How can a small protein grip a site that combines an exposed strand edge, greasy side chains and acidic groups? Backbone needs hydrogen-bond partners, hydrocarbon favors burial, and charges resist leaving water. The target here is the GAF domain of free methionine-R-sulfoxide reductase from Saccharomyces cerevisiae.

Target sequence: GVCGTAASTKETQIVPDVNKYPGHIACDGETKSEIVVPIISNDGKTLGVIDIDCLDYEGFDHVDKEFLEKLAKLINKSC

Starting 88-residue minibinder: RRYYVAEAAIDEQGRTRVRMRWIENENDPDYRLIMATLRQARRRRSENRERRMRLYMIDRNGNLRLTARLTIRFDDDSPEPEVEIEEV

Structure prediction before any mutation:
């Protein structure tokens, strides 16, 4: 799914329309868009992901990516 | 006002674990980053004032495990969002 892709690729996944994403898992009801940001350790290892959904299409863009990636680094900093 | 930040830590068995740390000081740089992040998540064109955030961490077997859920509610009359946190 989107979370697994973010974790494996180590790249933020912006999904403007979950219905157009291959292999999307629809178990979360009325989600229409999603952003998944990987949490990467200082040695390059994926620790986890931050997954945010929205009930509207195109709820996330590169501005969200930028700030959420900073949040992910804050989580790693606390280690 | 108090907010949580998620922290990653390595336990005694070498597993990555998430814990939530309270931020009690508005002048804390971590508080400011969190608030800026939440404000950027706000959708300008939508009547939907809610965002649902999930934190998944990788366990010792390499699987993503849900660790926390946050419901973030925005109000145009307030500069700070309301945050509801459920640790799993």
């Amino acid at each position: 799914g989107v979370c697994g892709t973010a974790a494996s690729t180590k790249e933020t996944q912006i999904v403007p329309d979950v219905n157009k994403y291959p292999g999307h898992i629809a178990c979360d009801g009325e989600t229409k868009s999603e952003i998944v940001v990987p949490i990467i350790s200082n040695d390059g290892k994926t620790l986890g992901v931050i997954d945010i959904d929205c009930l509207d299409y195109e709820g996330f863009d590169h501005v969200d990516k930028e700030f959420l990636e900073k949040l992910a680094k804050l989580i790693n900093k606390s280690c | 006002r108090r907010y949580y930040v998620a922290e990653a830590a390595i336990d005694e068995q070498g597993r990555t674990r998430v814990r939530m740390r309270w931020i009690e000081n508005e002048n804390d740089p971590d508080y400011r980053l969190i608030m800026a992040t939440l404000r950027q998540a706000r959708r300008r064109r939508s009547e939907n004032r809610e965002r649902r955030m999930r934190l998944y961490m990788i366990d010792r077997n390499g699987n993503l495990r849900l660790t926390a859920r946050l419901t973030i509610r925005f109000d145009d009359d307030s500069p700070e969002p309301e945050v509801e946190i459920e640790e799993v």

All structures and outcomes here are computed predictions, untested by experiment. Each candidate is made from, and compared with, the best design so far, called the reference.

## Candidate 1

Problem: Binder Ala6, in the first strand, touches target Ile75; helical Ala41 has no steady contact. Can I order Ala6Pro + Ala41Leu without losing binding?

Solution: Yes, predicted binding improves, and both mutations carry forward. Pro6 keeps its contact, while Leu41 reaches target Ile52 and Phe60. Filling that hydrophobic space plausibly helps, though neither mutation is tested alone.

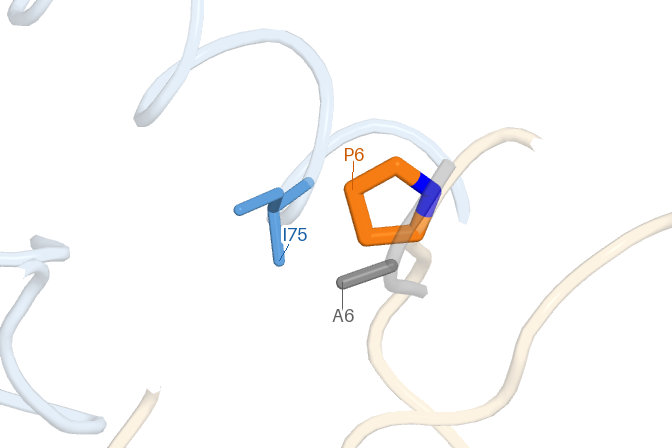
Ala6Pro beside target Ile75, with the old side chain gray, the new one orange and target residues blue. These views use one predicted model apiece and draw its polar contacts as dashes; the description keeps to bonds found in a majority of the models.

## Candidate 2

Problem: Neither binder Thr16, in the second strand, nor loop residue Ile23 steadily touches the target. Does Thr16Arg + Ile23Val weaken or strengthen association?

Solution: It strengthens the modelled association and becomes the reference. Arg16 lies against target Leu47, while Val23 makes no lasting contact. Arginine's hydrocarbon stem may cover the leucine, but the mutations' contributions remain unseparated.

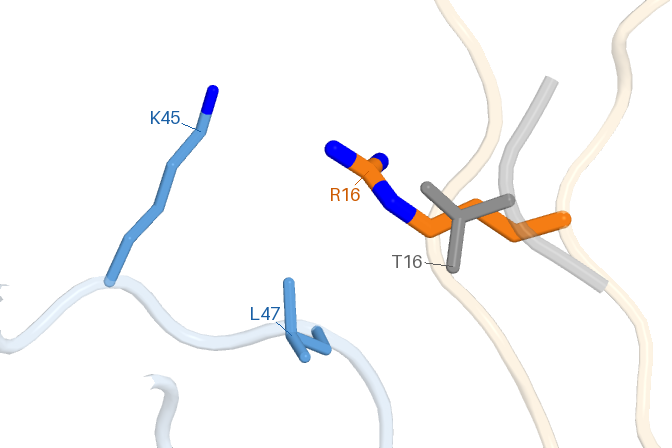
Thr16Arg near target Lys45 and Leu47.

## Candidate 3

Problem: Binder Val18, in the second strand, lacks steady contact; Leu55, in the third, meets target Ile50. Is binding preserved, improved or reduced following Val18Ile + Leu55Ile?

Solution: Predicted binding is preserved, and the reference stays. Ile18 grazes target Ile75, and Ile55 brushes target Ile39, Val49, Ile50 and Ile75. Such glancing contacts probably add little.

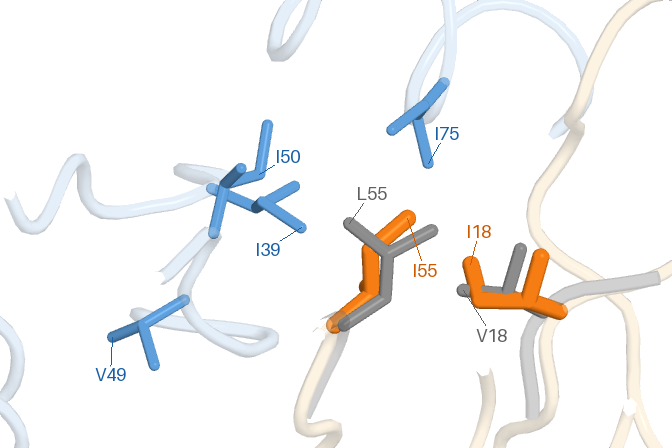
Val18Ile + Leu55Ile with target Ile39, Val49, Ile50 and Ile75.

## Candidate 4

Problem: Binder strand residue Glu7 hydrogen-bonds to target Ser78; binder loop residue Arg44 skims target Glu58 and Gly59. Does Glu7Phe + Arg44Asn compromise binding?

Solution: No, computed binding is about the same, so the reference stands. Phe7 touches target Ser78 without the hydrogen bond, while Asn44 hydrogen-bonds to target Asp61 and Asp64. Gains and losses may cancel.

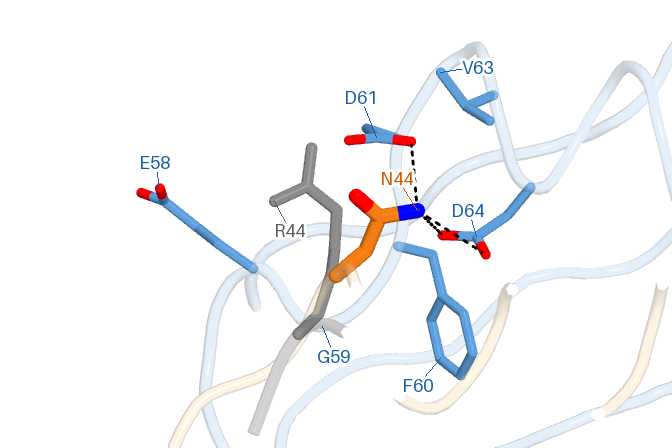
Arg44Asn near target Glu58, Gly59, Asp61 and Asp64.

## Candidate 5

Problem: Binder Leu41 nestles against target Ile52 and Phe60. Does Leu41Lys hold the target more firmly than the reference does?

Solution: No, far less firmly in the prediction, so leucine stays. Lys41 forms a salt bridge with target Asp64 but abandons both hydrophobic partners. The charge pair apparently cannot repay the lost packing.

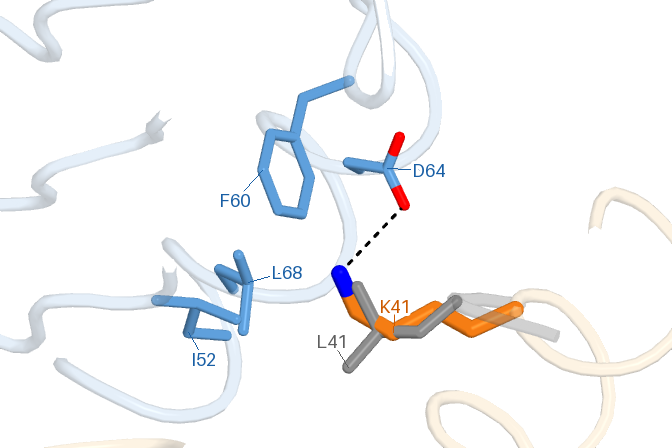
Leu41Lys with target Ile52, Phe60, Asp64 and Leu68.

## Candidate 6

Problem: Binder strand residue Ala8 touches target Ile75 and Cys79, bonding to the former's backbone; binder Arg44 grazes target Glu58 and Gly59. How does Ala8Trp + Arg44Asn stack up against the reference?

Solution: Roughly level in predicted binding; neither mutation is kept. Trp8 additionally reaches target Ile39, and its backbone bond shifts to target Ser78. Asn44 finds no steady partner, and binder Pro6 and Arg16 lose packing, possibly offsetting tryptophan's reach.

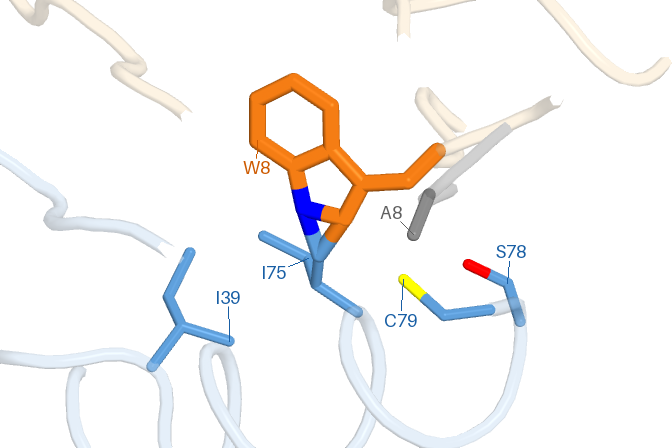
Ala8Trp among target Ile39, Ile75, Ser78 and Cys79.

## Candidate 7

Problem: Binder helix residue Leu33 rests on target Lys70 and Leu74; binder Arg54, in the third strand, forms salt bridges with target Asp51 and Asp53. Can I order Leu33Gln + Arg54Asn without sacrificing binding?

Solution: Yes, binding is expected to improve, and this becomes the reference. Gln33 retains target Leu74. Asn54 keeps the backbone pairing with target Asp51 and trades the salt bridges for a hydrogen bond to it. Binder Leu38 and Leu41 gain target Leu71 and Leu68, respectively, but other packing disappears, leaving no clear explanation.

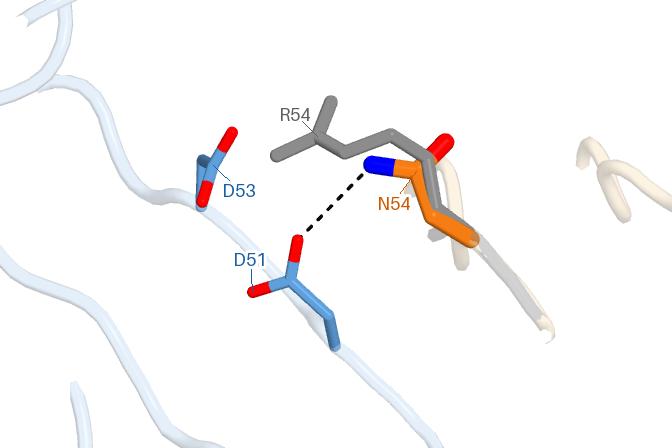
Arg54Asn opposite target Asp51 and Asp53.

## Candidate 8

Problem: Binder Asn54 hydrogen-bonds to target Asp51. Does the reversal Asn54Arg weaken or strengthen association?

Solution: Neither, as modelled, so Asn54 stays. The salt bridges to target Asp51 and Asp53 return, while some packing against target Leu68 and Leu71 vanishes. The backbone pairing shared by both residues may matter more than charge.

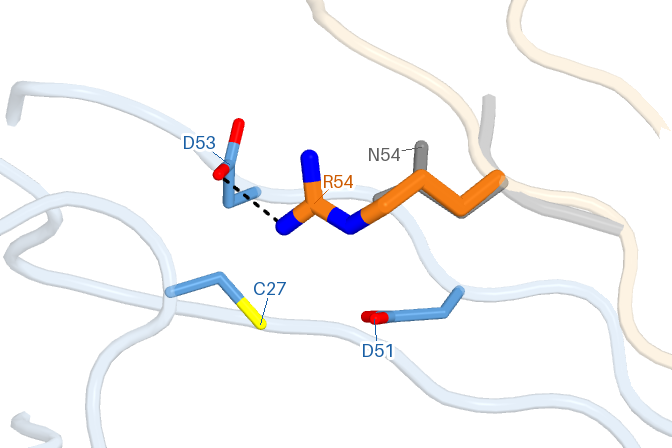
Asn54Arg with target Cys27, Asp51 and Asp53.

## Candidate 9

Problem: Binder helix residue Thr37 contacts target Phe67, Lys70 and Leu71; binder Asn54 bonds to target Asp51. Is binding preserved, improved or reduced following Thr37Val + Asn54Arg?

Solution: Preserved, by prediction, leaving the reference unchanged. Val37 meets target Phe67, Leu68 and Leu71; Arg54 regains its salt bridges and touches target Cys27. Valine resembles threonine in shape, which probably makes the exchange easy.

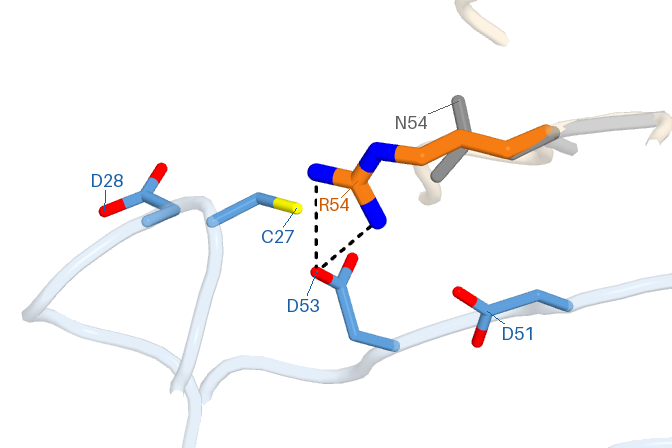
Asn54Arg near target Cys27, Asp28, Asp51 and Asp53.

## Candidate 10

Problem: Binder Glu7 now just brushes target Ile75. Binder Ile58, in the third strand, leans on target Thr46 and Leu47, pairing with the latter's backbone. Does Glu7Gln + Ile58Leu compromise binding?

Solution: Yes, predicted binding drops, and both are discarded. Gln7 touches target Ser78 and Leu58 keeps isoleucine's partners, so these contacts do not explain the drop. Losing isoleucine's strand-favoring branching might contribute.

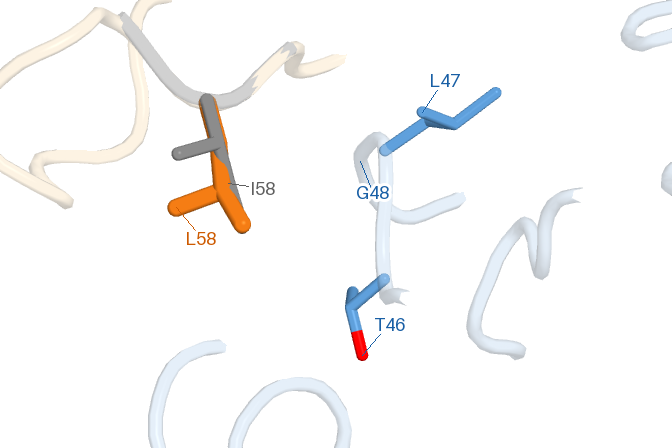
Ile58Leu alongside target Thr46, Leu47 and Gly48.

## Candidate 11

Problem: Binder strand residue Met53 sits among target Ile50, Ile52 and Leu71; binder Ile58 meets target Thr46 and Leu47. Does Met53Tyr + Ile58Val leave the target more firmly bound?

Solution: No, the computed hold is far weaker, and the reference stays. Val58 keeps its contacts, while Tyr53 exchanges target Leu71 for Phe67 and Leu68. Binder Gln33, Thr37 and Leu38 lose contacts, suggesting that the rigid ring displaces the helix, although valine may share responsibility.

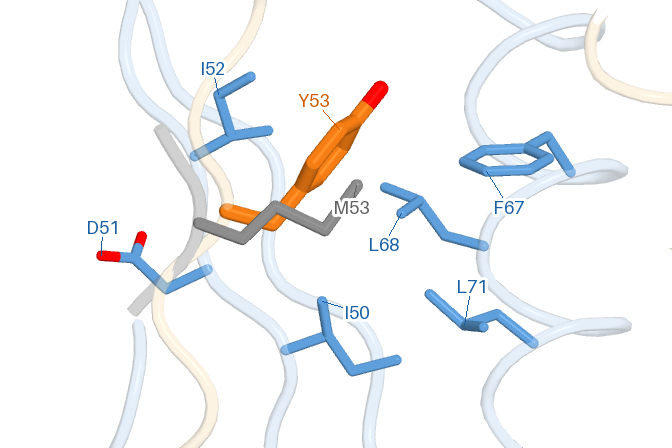
Met53Tyr among target Ile50, Ile52, Phe67, Leu68 and Leu71.

## Candidate 12

Problem: Binder Gln33 touches target Leu74; the binder's own Ser78, in a loop, has no steady contact. How does Gln33Leu + Ser78His compare with the reference?

Solution: About level in modelled binding, so neither carries forward. Leu33 covers target Lys70 and Leu74, while His78 remains unengaged. Neighboring helix contacts disappear, perhaps cancelling any gain.

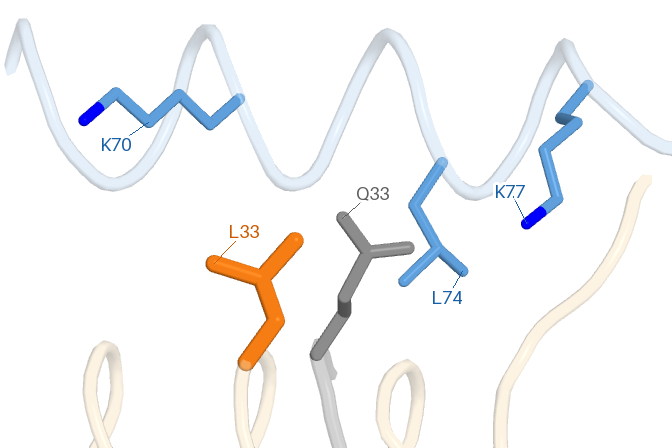
Gln33Leu near target Lys70, Leu74 and Lys77.

## Candidate 13

Problem: Binder Ala8 touches target Ile75 and bonds to its backbone; binder Leu55 meets target Ile50. Can I order Ala8Glu + Leu55Phe without losing binding?

Solution: No, predicted binding falls sharply, and the reference stands. Glu8 keeps the backbone bond but loses the packing, while Phe55 still meets target Ile50. Charge beside a greasy surface, crowding by the ring, or both could be responsible.

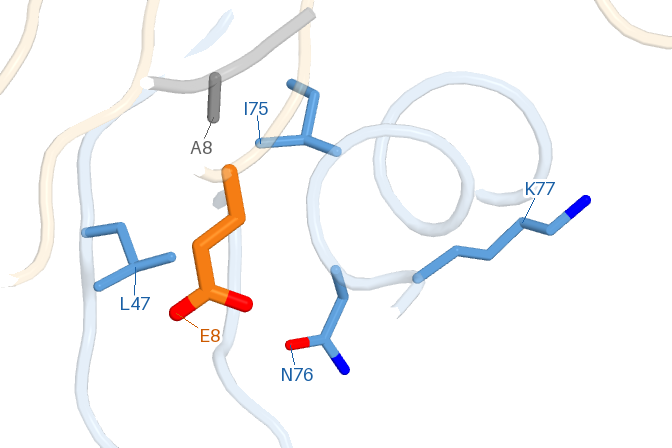
Ala8Glu with target Leu47, Ile75, Asn76 and Lys77.

## Candidate 14

Problem: Binder helix residue Ile34 rests against target Leu74. Does Ile34Phe weaken or strengthen association?

Solution: It strengthens predicted association and is kept. Phe34 meets target Leu71, while binder Val5 and Asp30 pick up target Leu74. The larger ring probably fills the space between the helices better, despite lost contacts at binder Leu38 and Leu41.

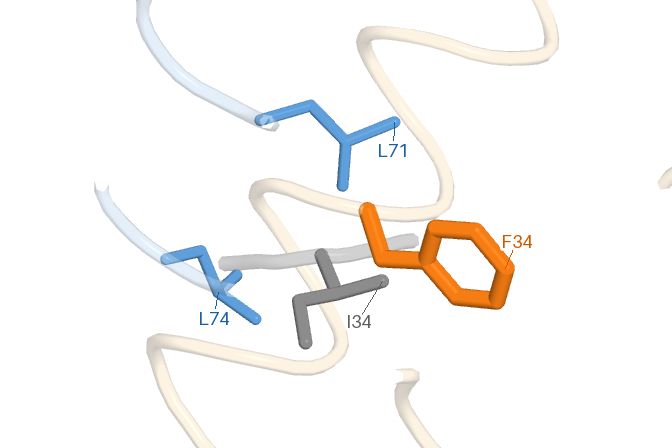
Ile34Phe beside target Leu71 and Leu74.

## What does this target want?

The best design carries Ala6Pro + Thr16Arg + Ile23Val + Leu33Gln + Ile34Phe + Ala41Leu + Arg54Asn. It ranks far above the start in predicted binding, with a confidently modelled interface.

Its sequence: RRYYVPEAAIDEQGRRRVRMRWVENENDPDYRQFMATLRQLRRRRSENRERRMNLYMIDRNGNLRLTARLTIRFDDDSPEPEVEIEEV

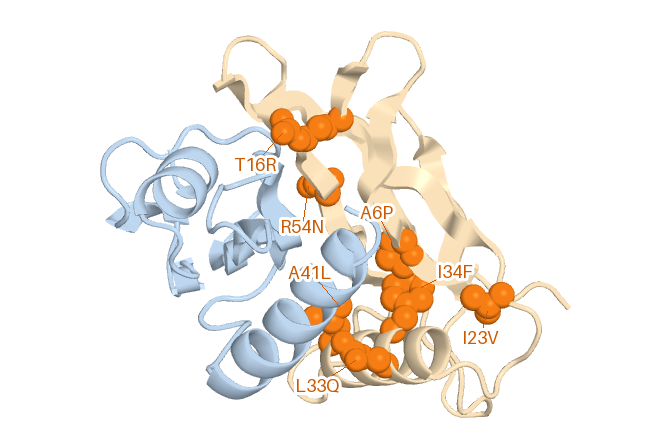
The final complex, with the target pale blue, the binder pale orange and side chains that differ from the start as orange spheres.

The predictions favor backbone pairing surrounded by fitted hydrophobic side chains. Binder residues 54, 56 and 58 pair with target Asp51, Val49 and Leu47, while binder Pro6 and Ala8 cover target Ile75. Leucine at binder position 41, phenylalanine at 34 and flexible methionine at 53 suit the greasy surface around target Ile50, Ile52 and Leu71.

Elsewhere the binder has latitude: glutamine or leucine at 33, threonine or valine at 37, and asparagine or arginine at 54. The predictions argue most directly against trading hydrophobic packing for a salt bridge at 41. Glutamate at 8, aromatic rings at 53 or 55, and replacements for Ile58 also warrant caution, though that evidence comes only from paired mutations.